# Shaping an antibody Fv against the molybdopterin synthase sulfur carrier subunit

The target is the sulfur carrier subunit of molybdopterin synthase: MKRLTVKWFAAYRDATGVTEESVETAAATTADLFAEMTERHPALGGYRRALVAINNEMKDWAAGIGDGDEVLFFPPVAGG

The starting binder is an antibody Fv: VH: EVQLEESGPELVKPGASVKISCKASGYTSTDPYSNWLRQKPGQGLEWIGWVLLGITIYNEKFKDKATLTADTSSSIVYMHLSSLTSDDNAVYFCTRSNDDTYLVYWGEGTLLTVSS VL: DILMTQTPLSLPVSLGDQASISCRSSQSLVDDDGDTVLEWYLQKPGQSPTLLIYKVSNRYSGVPDRFSGSGSGTDFTLKISRVEAEDLGVYYCFQILNVKGTFGAGTKLEVK

Computed backbone of the complex, before any changes:
């Protein structure tokens, strides 16, 4: 189990109702984390996976996540 | 109503650096994306990059020339341009996206003149 | 990088004429939601650019209905049904489908 911070921007923030949250997870990658967060926030189910950053660095969806990371999910740059 | 105020014209010597500011007013608590563009005299628009919550993405052409930063507490976005030459003579625009990421709000432009 | 090719680069018209400006992208501008993310901007002489059209065909607030956009995939067109003096300037197509934006080279609409 790792504890990390998940941050939400734009339409994702509106869907989750929070700007950030502390999360305990066994997820290994950004993709696994987003899938888990969609279960926690069913309103995200209407949105596609788009962009992710770890500690202010843009990452792909295979990137590993670690204890204490700040993970930001945000919708596509164009369109909403 | 959102308004963007860029810093005034800059006249600098070759080799110098300059920091151009863009202050937003009339905004919500967070800006989606702050973009910078370049327009050389008589030429078209070029996208330089954007900044969002400390995350930056650059056009590869500009990644060794421009550095974008944001001060969210003051709602100011900065662009630092380094190692200036006459090739950098241009008007530089800041623009801010609305929630749908279109370039809706525009500054008036900052004229940069690098004297030879 | 997605390249945006505009034609013509200069479009002389008489006022009252119809004008048509083309933009081609080097790859599809359709996003994962099925939207086509193509925008048009006008820069009037001595002014900052302004948004005209988003998602190919939607006029932004305050844009007159003589402006219309069309196209799909990689081929896009901006039409002005009856050119007025206030329409003169340089028109740019723009994409930022993923994270990096690209403008077309611009089309200057001017009186012949």
């Amino acid at each position: 189990m790792k504890r990390l911070t998940v941050k939400w921007f734009a339409a994702y923030r509106d869907a989750t109702g929070v700007t950030e949250e502390s999360v305990e997870t066994a997820a290994a990658t950004t993709a696994d984390l987003f899938a888990e967060m969609t279960e926690r926030h069913p309103a995200l189910g209407g949105y596609r996976r788009a962009l992710v950053a770890i500690n202010n660095e843009m990452k792909d969806w295979a990137a590993g996540i670690g204890d204490g990371d700040e993970v930001l999910f945000f919708p596509p740059v164009a369109g909403g | 109503e959102v308004q963007l105020e860029e810093s005034g014209p800059e006249l600098v010597k070759p080799g110098a650096s300059v920091k151009i500011s863009c202050k937003a007013s009339g905004y919500t608590s967070t800006d989606p994306y702050s973009n910078w563009l370049r327009q050389k005299p008589g030429q078209g628009l070029e996208w330089i990059g954007w900044v969002l919550l400390g995350i930056t993405i650059y056009n590869e052409k500009f990644k060794d020339k421009a550095t974008l930063t944001a001060d969210t507490s003051s709602s100011i976005v900065y662009m630092h341009l380094s190692s200036l030459t006459s090739d950098d003579n241009a008007v530089y625009f800041c623009t801010r996206s609305n929630d749908d990421t279109y370039l809706v709000y525009w500054g008036e432009g900052t004229l940069l003149t690098v004297s030879s | 990088d997605i390249l945006m090719t505009q034609t013509p680069l200069s479009l002389p018209v008489s006022l009252g004429d119809q004008a048509s400006i083309s933009c081609r992208s080097s790859q599809s501008l359709v996003d994962d939601d099925g939207d086509t993310v193509l925008e048009w901007y006008l820069q009037k002489p001595g002014q900052s650019p302004t948004l005209l059209i988003y998602k190919v065909s939607n006029r932004y607030s305050g844009v007159p209905d003589r402006f219309s956009g069309s196209g799909s995939g990689t081929d896009f067109t901006l039409k002005i049904s009856r050119v007025e003096a206030e329409d003169l300037g340089v028109y740019y197509c723009f994409q930022i489908l993923n994270v990096k934006g690209t403008f077309g080279a611009g089309t200057k609409l001017e009186v012949k």

Binder residues carry H: or L: for the heavy or light chain, target residues have no prefix, and numbering is sequential along each chain. All structures and binding effects here come from a computer model, not from measurement.

The site includes a hydrophobic patch, formed by strand residues L51, A53, L72 and F74 and loop residues F9 and M58, along with the arginines R13 and R48 and the tail from P76 to G80. At the start, CDR-H2 covers most of the patch, CDR-L1 meets R48, and several loops gather around V77. Each round mutates the parent sequence, meaning the best design so far.

## 1. What do H:T101Y, L:D32W and L:L97W do?

They are predicted to impair binding, so the parent sequence stays. H:T101 in CDR-H3 hydrogen-bonds to the backbone of V77 and G79, while L:D32 lies against R48 and L:L97 grazes A78. The model cannot place the mutant reliably. Three large rings may be too bulky here.

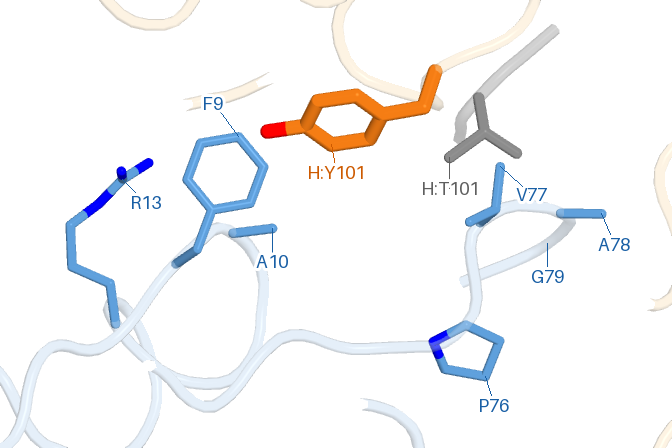
H:T101Y is overlaid on the earlier pose near V77, A78 and G79, with the old side chain gray, the new one orange and target residues blue. Each close-up shows one of several predicted models, with close polar atoms joined by dashes; the discussion ignores those that don't recur across predictions.

## 2. How do H:I55T, H:D100Y and L:D32W fare?

This variant is less likely to bind, by the model, and is dropped. H:I55 in CDR-H2 nestles among A53, N56, M58, L72 and F74, whereas H:D100 only brushes the terminal glycines. No dependable pose emerges. Polar threonine may suit the greasy patch poorly, though either aromatic mutation could also be responsible.

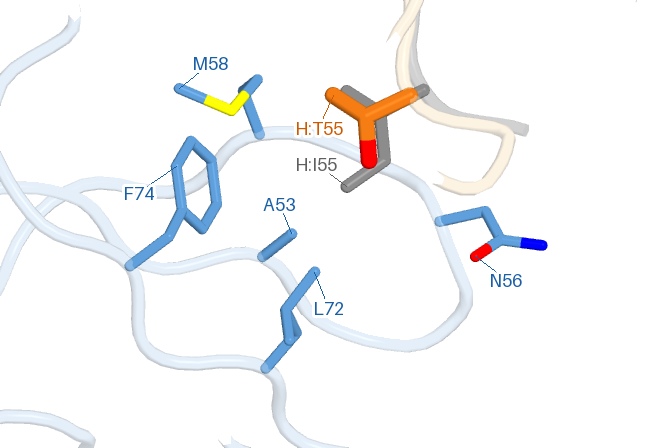
H:I55T is overlaid on the earlier pose beside A53, M58 and F74.

## 3. What happens with H:I55V and H:I57V?

Predicted binding improves, and both mutations enter the parent sequence. H:V55 keeps A53, N56 and M58 but lets go of L72 and F74, and H:V57 now only skims M58. Meanwhile, H:Y33 gains contact with F74. Trimming a carbon from each side chain may let the loops settle better while staying hydrophobic.

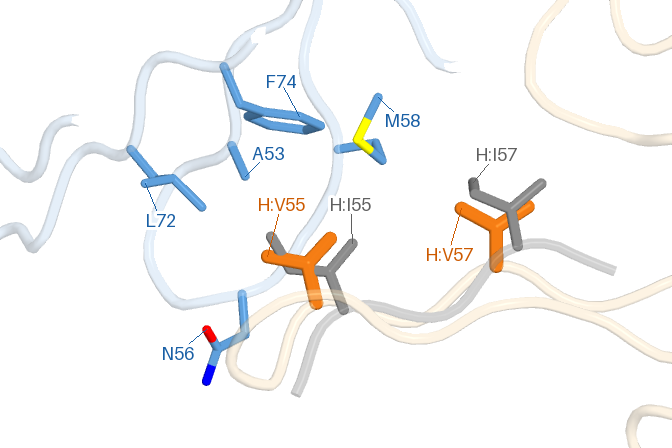
H:I55V and H:I57V appear with A53, N56, M58, L72 and F74.

## 4. What comes of H:L52I with L:D32W?

The pair is predicted to impair binding severely and is discarded. H:L52 rests on F9 and F74, L:D32 now scarcely reaches R48, and the mutant's placement is uncertain. Isoleucine branches nearer the backbone and might fit those rings poorly, but L:D32W has also featured in every loss so far.

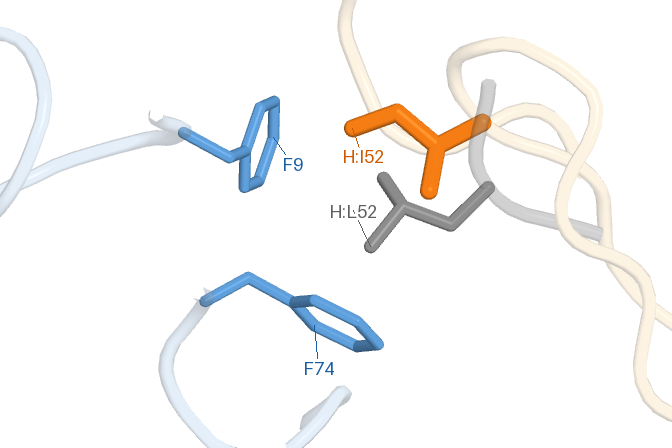
H:L52I is shown with F9 and F74.

## 5. How does the model judge H:Y33V and H:V55H?

It finds the design far less likely to bind, and the parent sequence stands. H:Y33 in CDR-H1 contacts F74, P76 and V77 and hydrogen-bonds to the P75 backbone. The variant has no trustworthy pose. Valine lacks tyrosine's reach and hydroxyl, and histidine may be too large or polar beside A53 and M58.

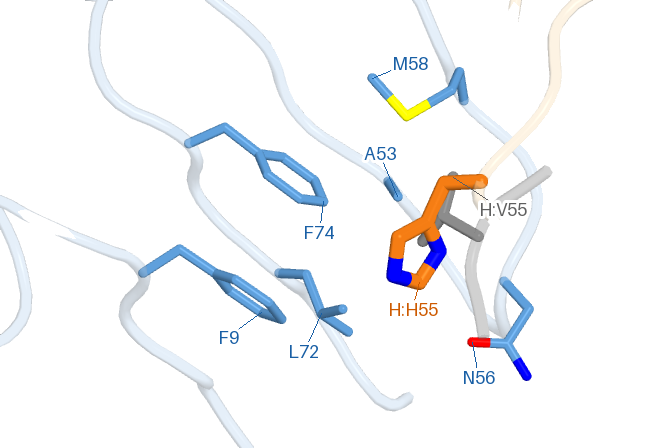
H:V55H is drawn among A53, N56, M58 and F74.

## 6. What about H:V57I and H:D100T?

Predicted binding is impaired, so neither is kept. H:I57 restores fuller contact with M58, but H:T100 loses the light touch on G79 and G80, and H:Y33 parts from F74. The extra packing apparently does not offset the other changes.

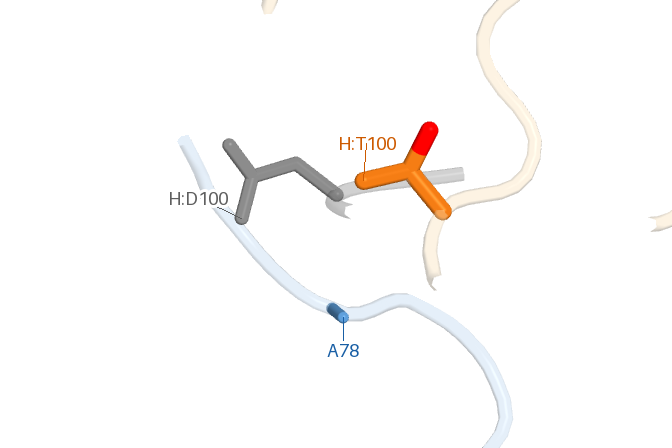
H:D100T is shown near A78, with the old binder overlaid on the new pose.

## 7. Where do L:D33N, L:V37Y and L:V99L lead?

The design is more likely to bind, by the model, and becomes the parent sequence. In CDR-L1, L:N33 gives up aspartate's salt bridge to R48 but stays against it, hydrogen-bonding to R48 through its own backbone and also to the backbone of R49. L:Y37 loses valine's contact with A78, and L:L99 stays on L51.

The pose shifts: H:V55 reaches F74, H:V57 meets M58 and L:Y54 meets G79, while H:Y33 releases P75 and V77 and H:L52 leaves F74. The new hydrogen bonds may help, but the gain belongs to the three mutations together.

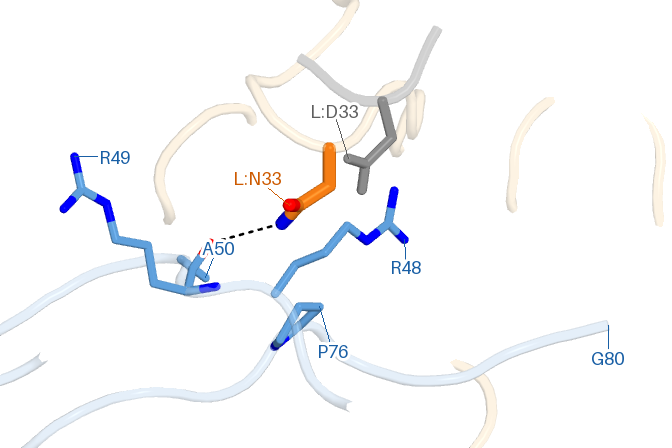
L:D33N appears alongside R48, R49 and A50.

## 8. What is the effect of H:L53I and L:N33D?

They greatly impair predicted binding and are rejected. H:L53 spans F9 and L72, whereas isoleucine reaches only F9. L:D33 recovers the R48 salt bridge at the expense of asparagine's hydrogen bonds. H:V55 also loses F74 and L:Y54 loses G79, although H:Y33 regains its bond to P75. Pairing charges seems too little to repay these losses.

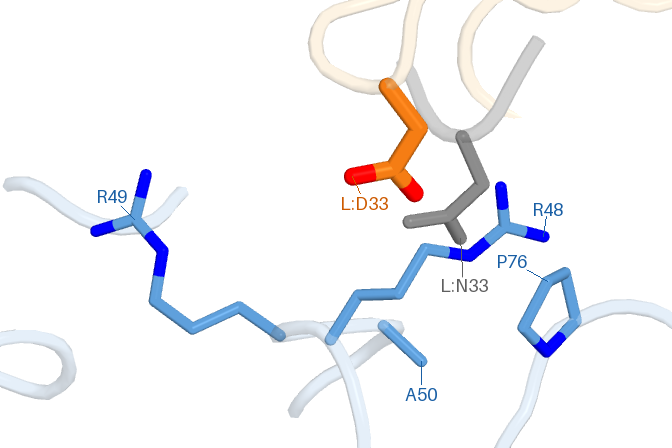
L:N33D is drawn beside R48, R49 and A50.

## 9. How do H:L53K and L:L99E play out?

By the model, this variant is much less likely to bind, so it is set aside. H:K53 keeps F9, loses L72 and brings positive charge close to R13. L:E99 in CDR-L3 keeps L51 and adds P76. H:Y33 and H:L52 recover earlier contacts, but H:V55 leaves F74 and L:Y54 leaves G79. Repulsion and the cost of burying charges on a hydrophobic surface are plausible causes.

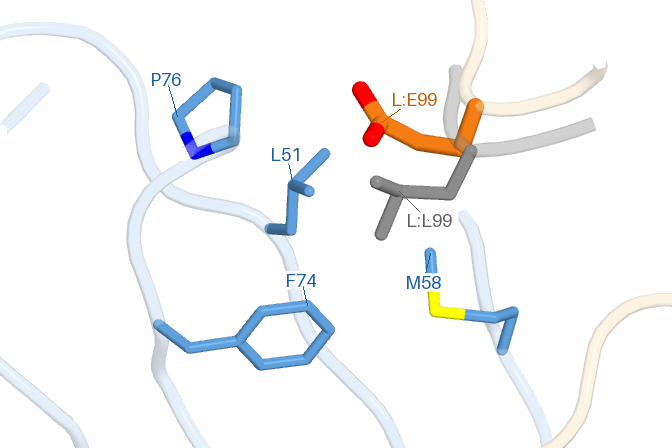
L:L99E is shown with L51, M58, F74 and P76.

## 10. What follows from H:D31M and H:Y33N?

Binding is predicted to be sharply impaired, and the parent sequence is retained. H:M31 trades aspartate's salt bridge with R13 for contact with W8, F9 and L72, while H:N33 meets F9 instead of F74. The pose moves, separating H:L53 from F9 and L:Y54 from G79 and breaking the L:N33 backbone bond to R48. The new hydrophobic contacts may draw the binder out of a better arrangement.

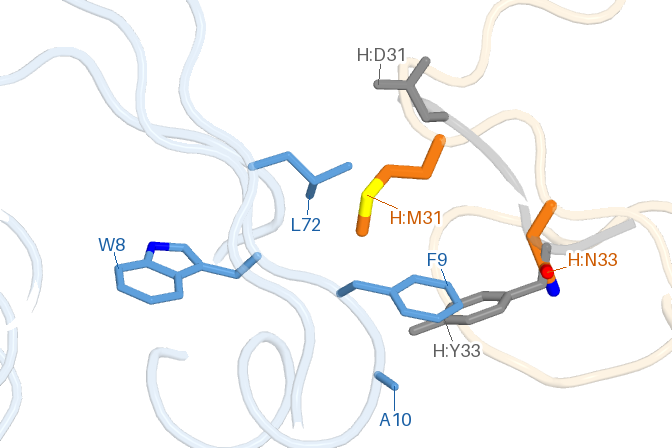
H:D31M and H:Y33N appear near W8, F9 and L72, with the old binder overlaid on the new pose.

## 11. What do H:P32D and H:D100E bring?

They improve predicted binding, and both are carried forward. The longer H:E100 rests against G79, where aspartate only skirted the tail. Position H:32 makes no steady target contact before or after, yet its neighbor H:D31 gains packing and a hydrogen bond to the backbone at A10, and H:L52 regains F74. Removing proline may free CDR-H1 to adjust, although neither mutation is tested alone.

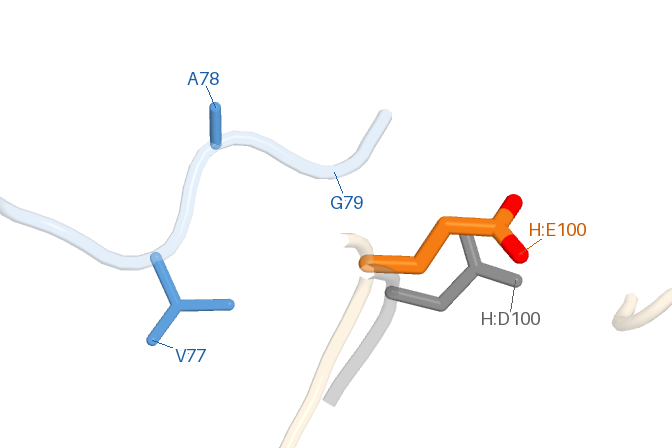
H:D100E is drawn with V77, A78 and G79.

## 12. How do H:T56L and L:Y54M turn out?

The model rates the mutant far less likely to bind, and it goes no further. Either residue at H:56 just grazes N56. Framework residue L:Y54 lies against G79 and G80 and hydrogen-bonds to the G80 backbone, whereas methionine hardly reaches G80. The bonds that L:Y37 and L:K55 now make to the backbone of V77 and G79, respectively, also disappear. A looser hold on the tail probably outweighs the new packing of H:Y33 against F9 and L:K55 against G79.

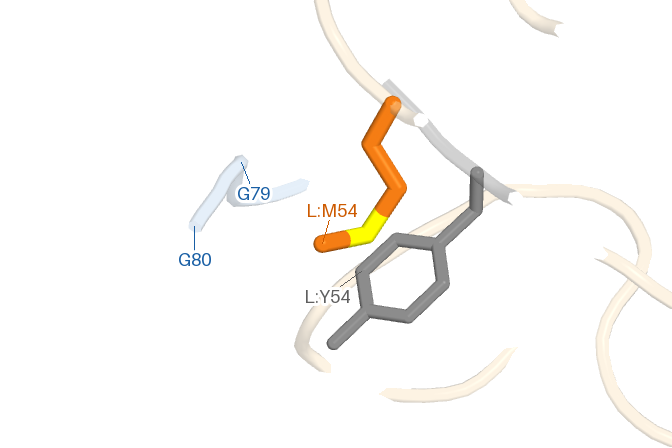
L:Y54M appears next to G79 and G80.

## 13. What results from H:D31G and L:D32P?

Predicted binding is heavily impaired, leaving the parent sequence in place. H:D31 contacts F9 and A10, hydrogen-bonds to the A10 backbone and pairs with R13, while glycine keeps only a faint touch on F9. L:P32 brushes R48 as aspartate did, and L:K55 loses its bond to G79. Removing the H:D31 side chain looks costly, though proline may contribute.

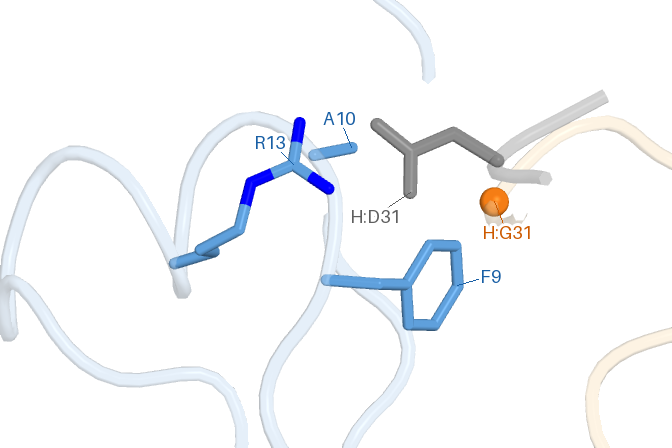
H:D31G is shown with F9, A10 and R13.

## 14. What if H:Y33W is paired with H:V55I?

The result is much less likely to bind, by the model, and is not adopted. H:Y33 and H:V55 both lean on F74, so enlarging them together may crowd it. With no convincing pose for the mutant, that remains a guess.

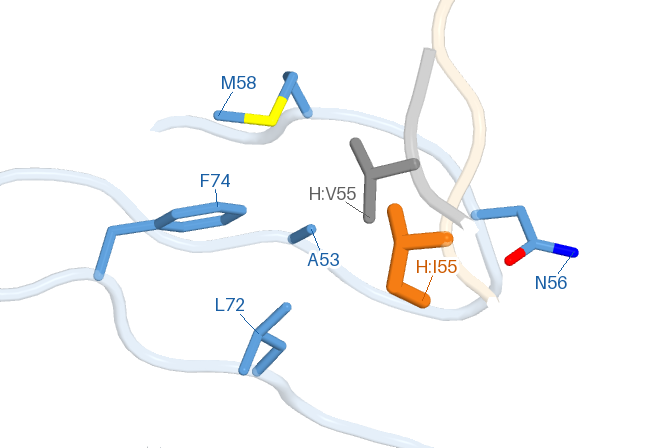
H:V55I is drawn among A53, N56, M58 and F74.

## 15. How do L:D35F and L:Y54H compare with the parent sequence?

Predicted binding is about the same, and the parent sequence stays. L:F35 settles against P76 and A78, where aspartate merely skimmed P76, while L:H54 loses tyrosine's hold on G79 and G80. A gain on one part of the tail may balance a loss on another.

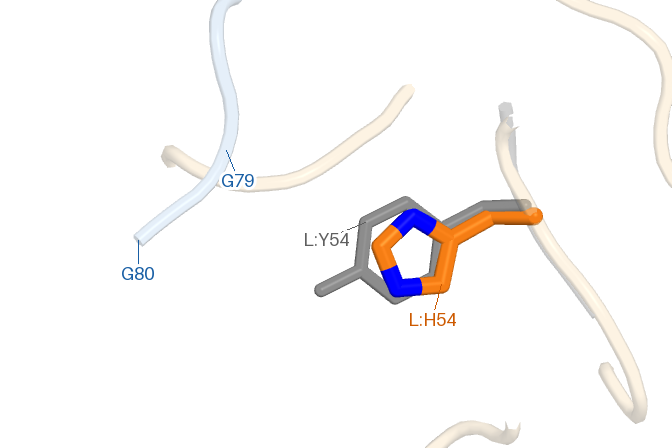
L:Y54H is shown with G79 and G80.

## 16. What do H:G54Y and H:V57I do?

They are predicted to impair binding greatly, and neither is retained. H:G54 lightly touches N56 and H:V57 sits on M58, but the model cannot settle on a pose for the mutant. CDR-H2 may need glycine's small size or flexibility, though H:V57I also features in the loss in round 6.

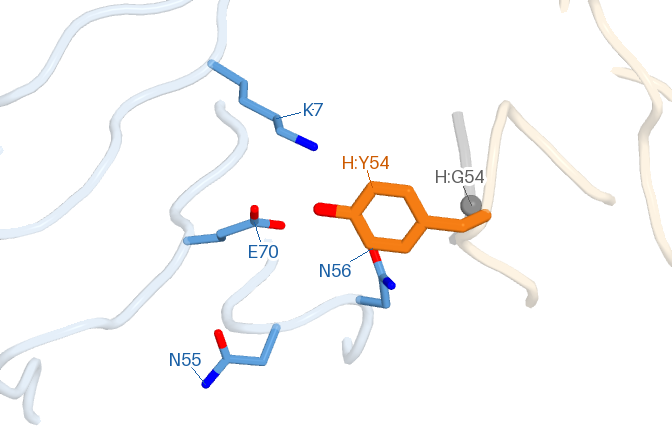
H:G54Y is overlaid on the earlier pose near K7, N55, N56 and E70.

## What does this target want from a binder?

The best design overall comes from round 11: VH: EVQLEESGPELVKPGASVKISCKASGYTSTDDYSNWLRQKPGQGLEWIGWVLLGVTVYNEKFKDKATLTADTSSSIVYMHLSSLTSDDNAVYFCTRSNDETYLVYWGEGTLLTVSS VL: DILMTQTPLSLPVSLGDQASISCRSSQSLVDDNGDTYLEWYLQKPGQSPTLLIYKVSNRYSGVPDRFSGSGSGTDFTLKISRVEAEDLGVYYCFQILNLKGTFGAGTKLEVK

It carries H:P32D, H:I55V, H:I57V, H:D100E, L:D33N, L:V37Y and L:V99L. By the model, it is far more likely to bind than the starting design, and its interface is predicted with confidence.

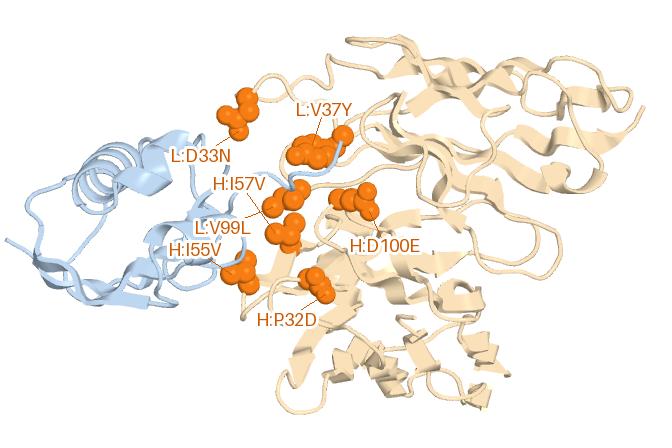
The final complex shows the target in pale blue and the binder in pale orange, with side chains that differ from the start as orange spheres.

Because mutations always come in groups here, preferences at single positions are inferences. On the hydrophobic patch, the predictions favor modest aliphatic side chains: H:L52 and H:L53 around F9, H:V55 and H:V57 around M58, and L:L99 on L51. The rings of H:Y33 and H:W50 complete the cover over F74.

Near the arginines, they favor polar residues that also engage the target's backbone: H:D31 at R13 and A10, and neutral L:N33 at R48 and R49. The glycine-tipped tail offers mainly backbone, which takes hydrogen bonds from H:D99, L:Y37, L:Y54 and L:K55, while H:E100 and H:Y102 rest against G79 and V77.

The predictions argue against extra bulk at H:54, H:55 and H:57, charges at H:53 and L:99, tryptophan at L:32, and replacing H:D31 or H:Y33. They also disfavor giving up hydrogen bonds to the tail without a compensating contact.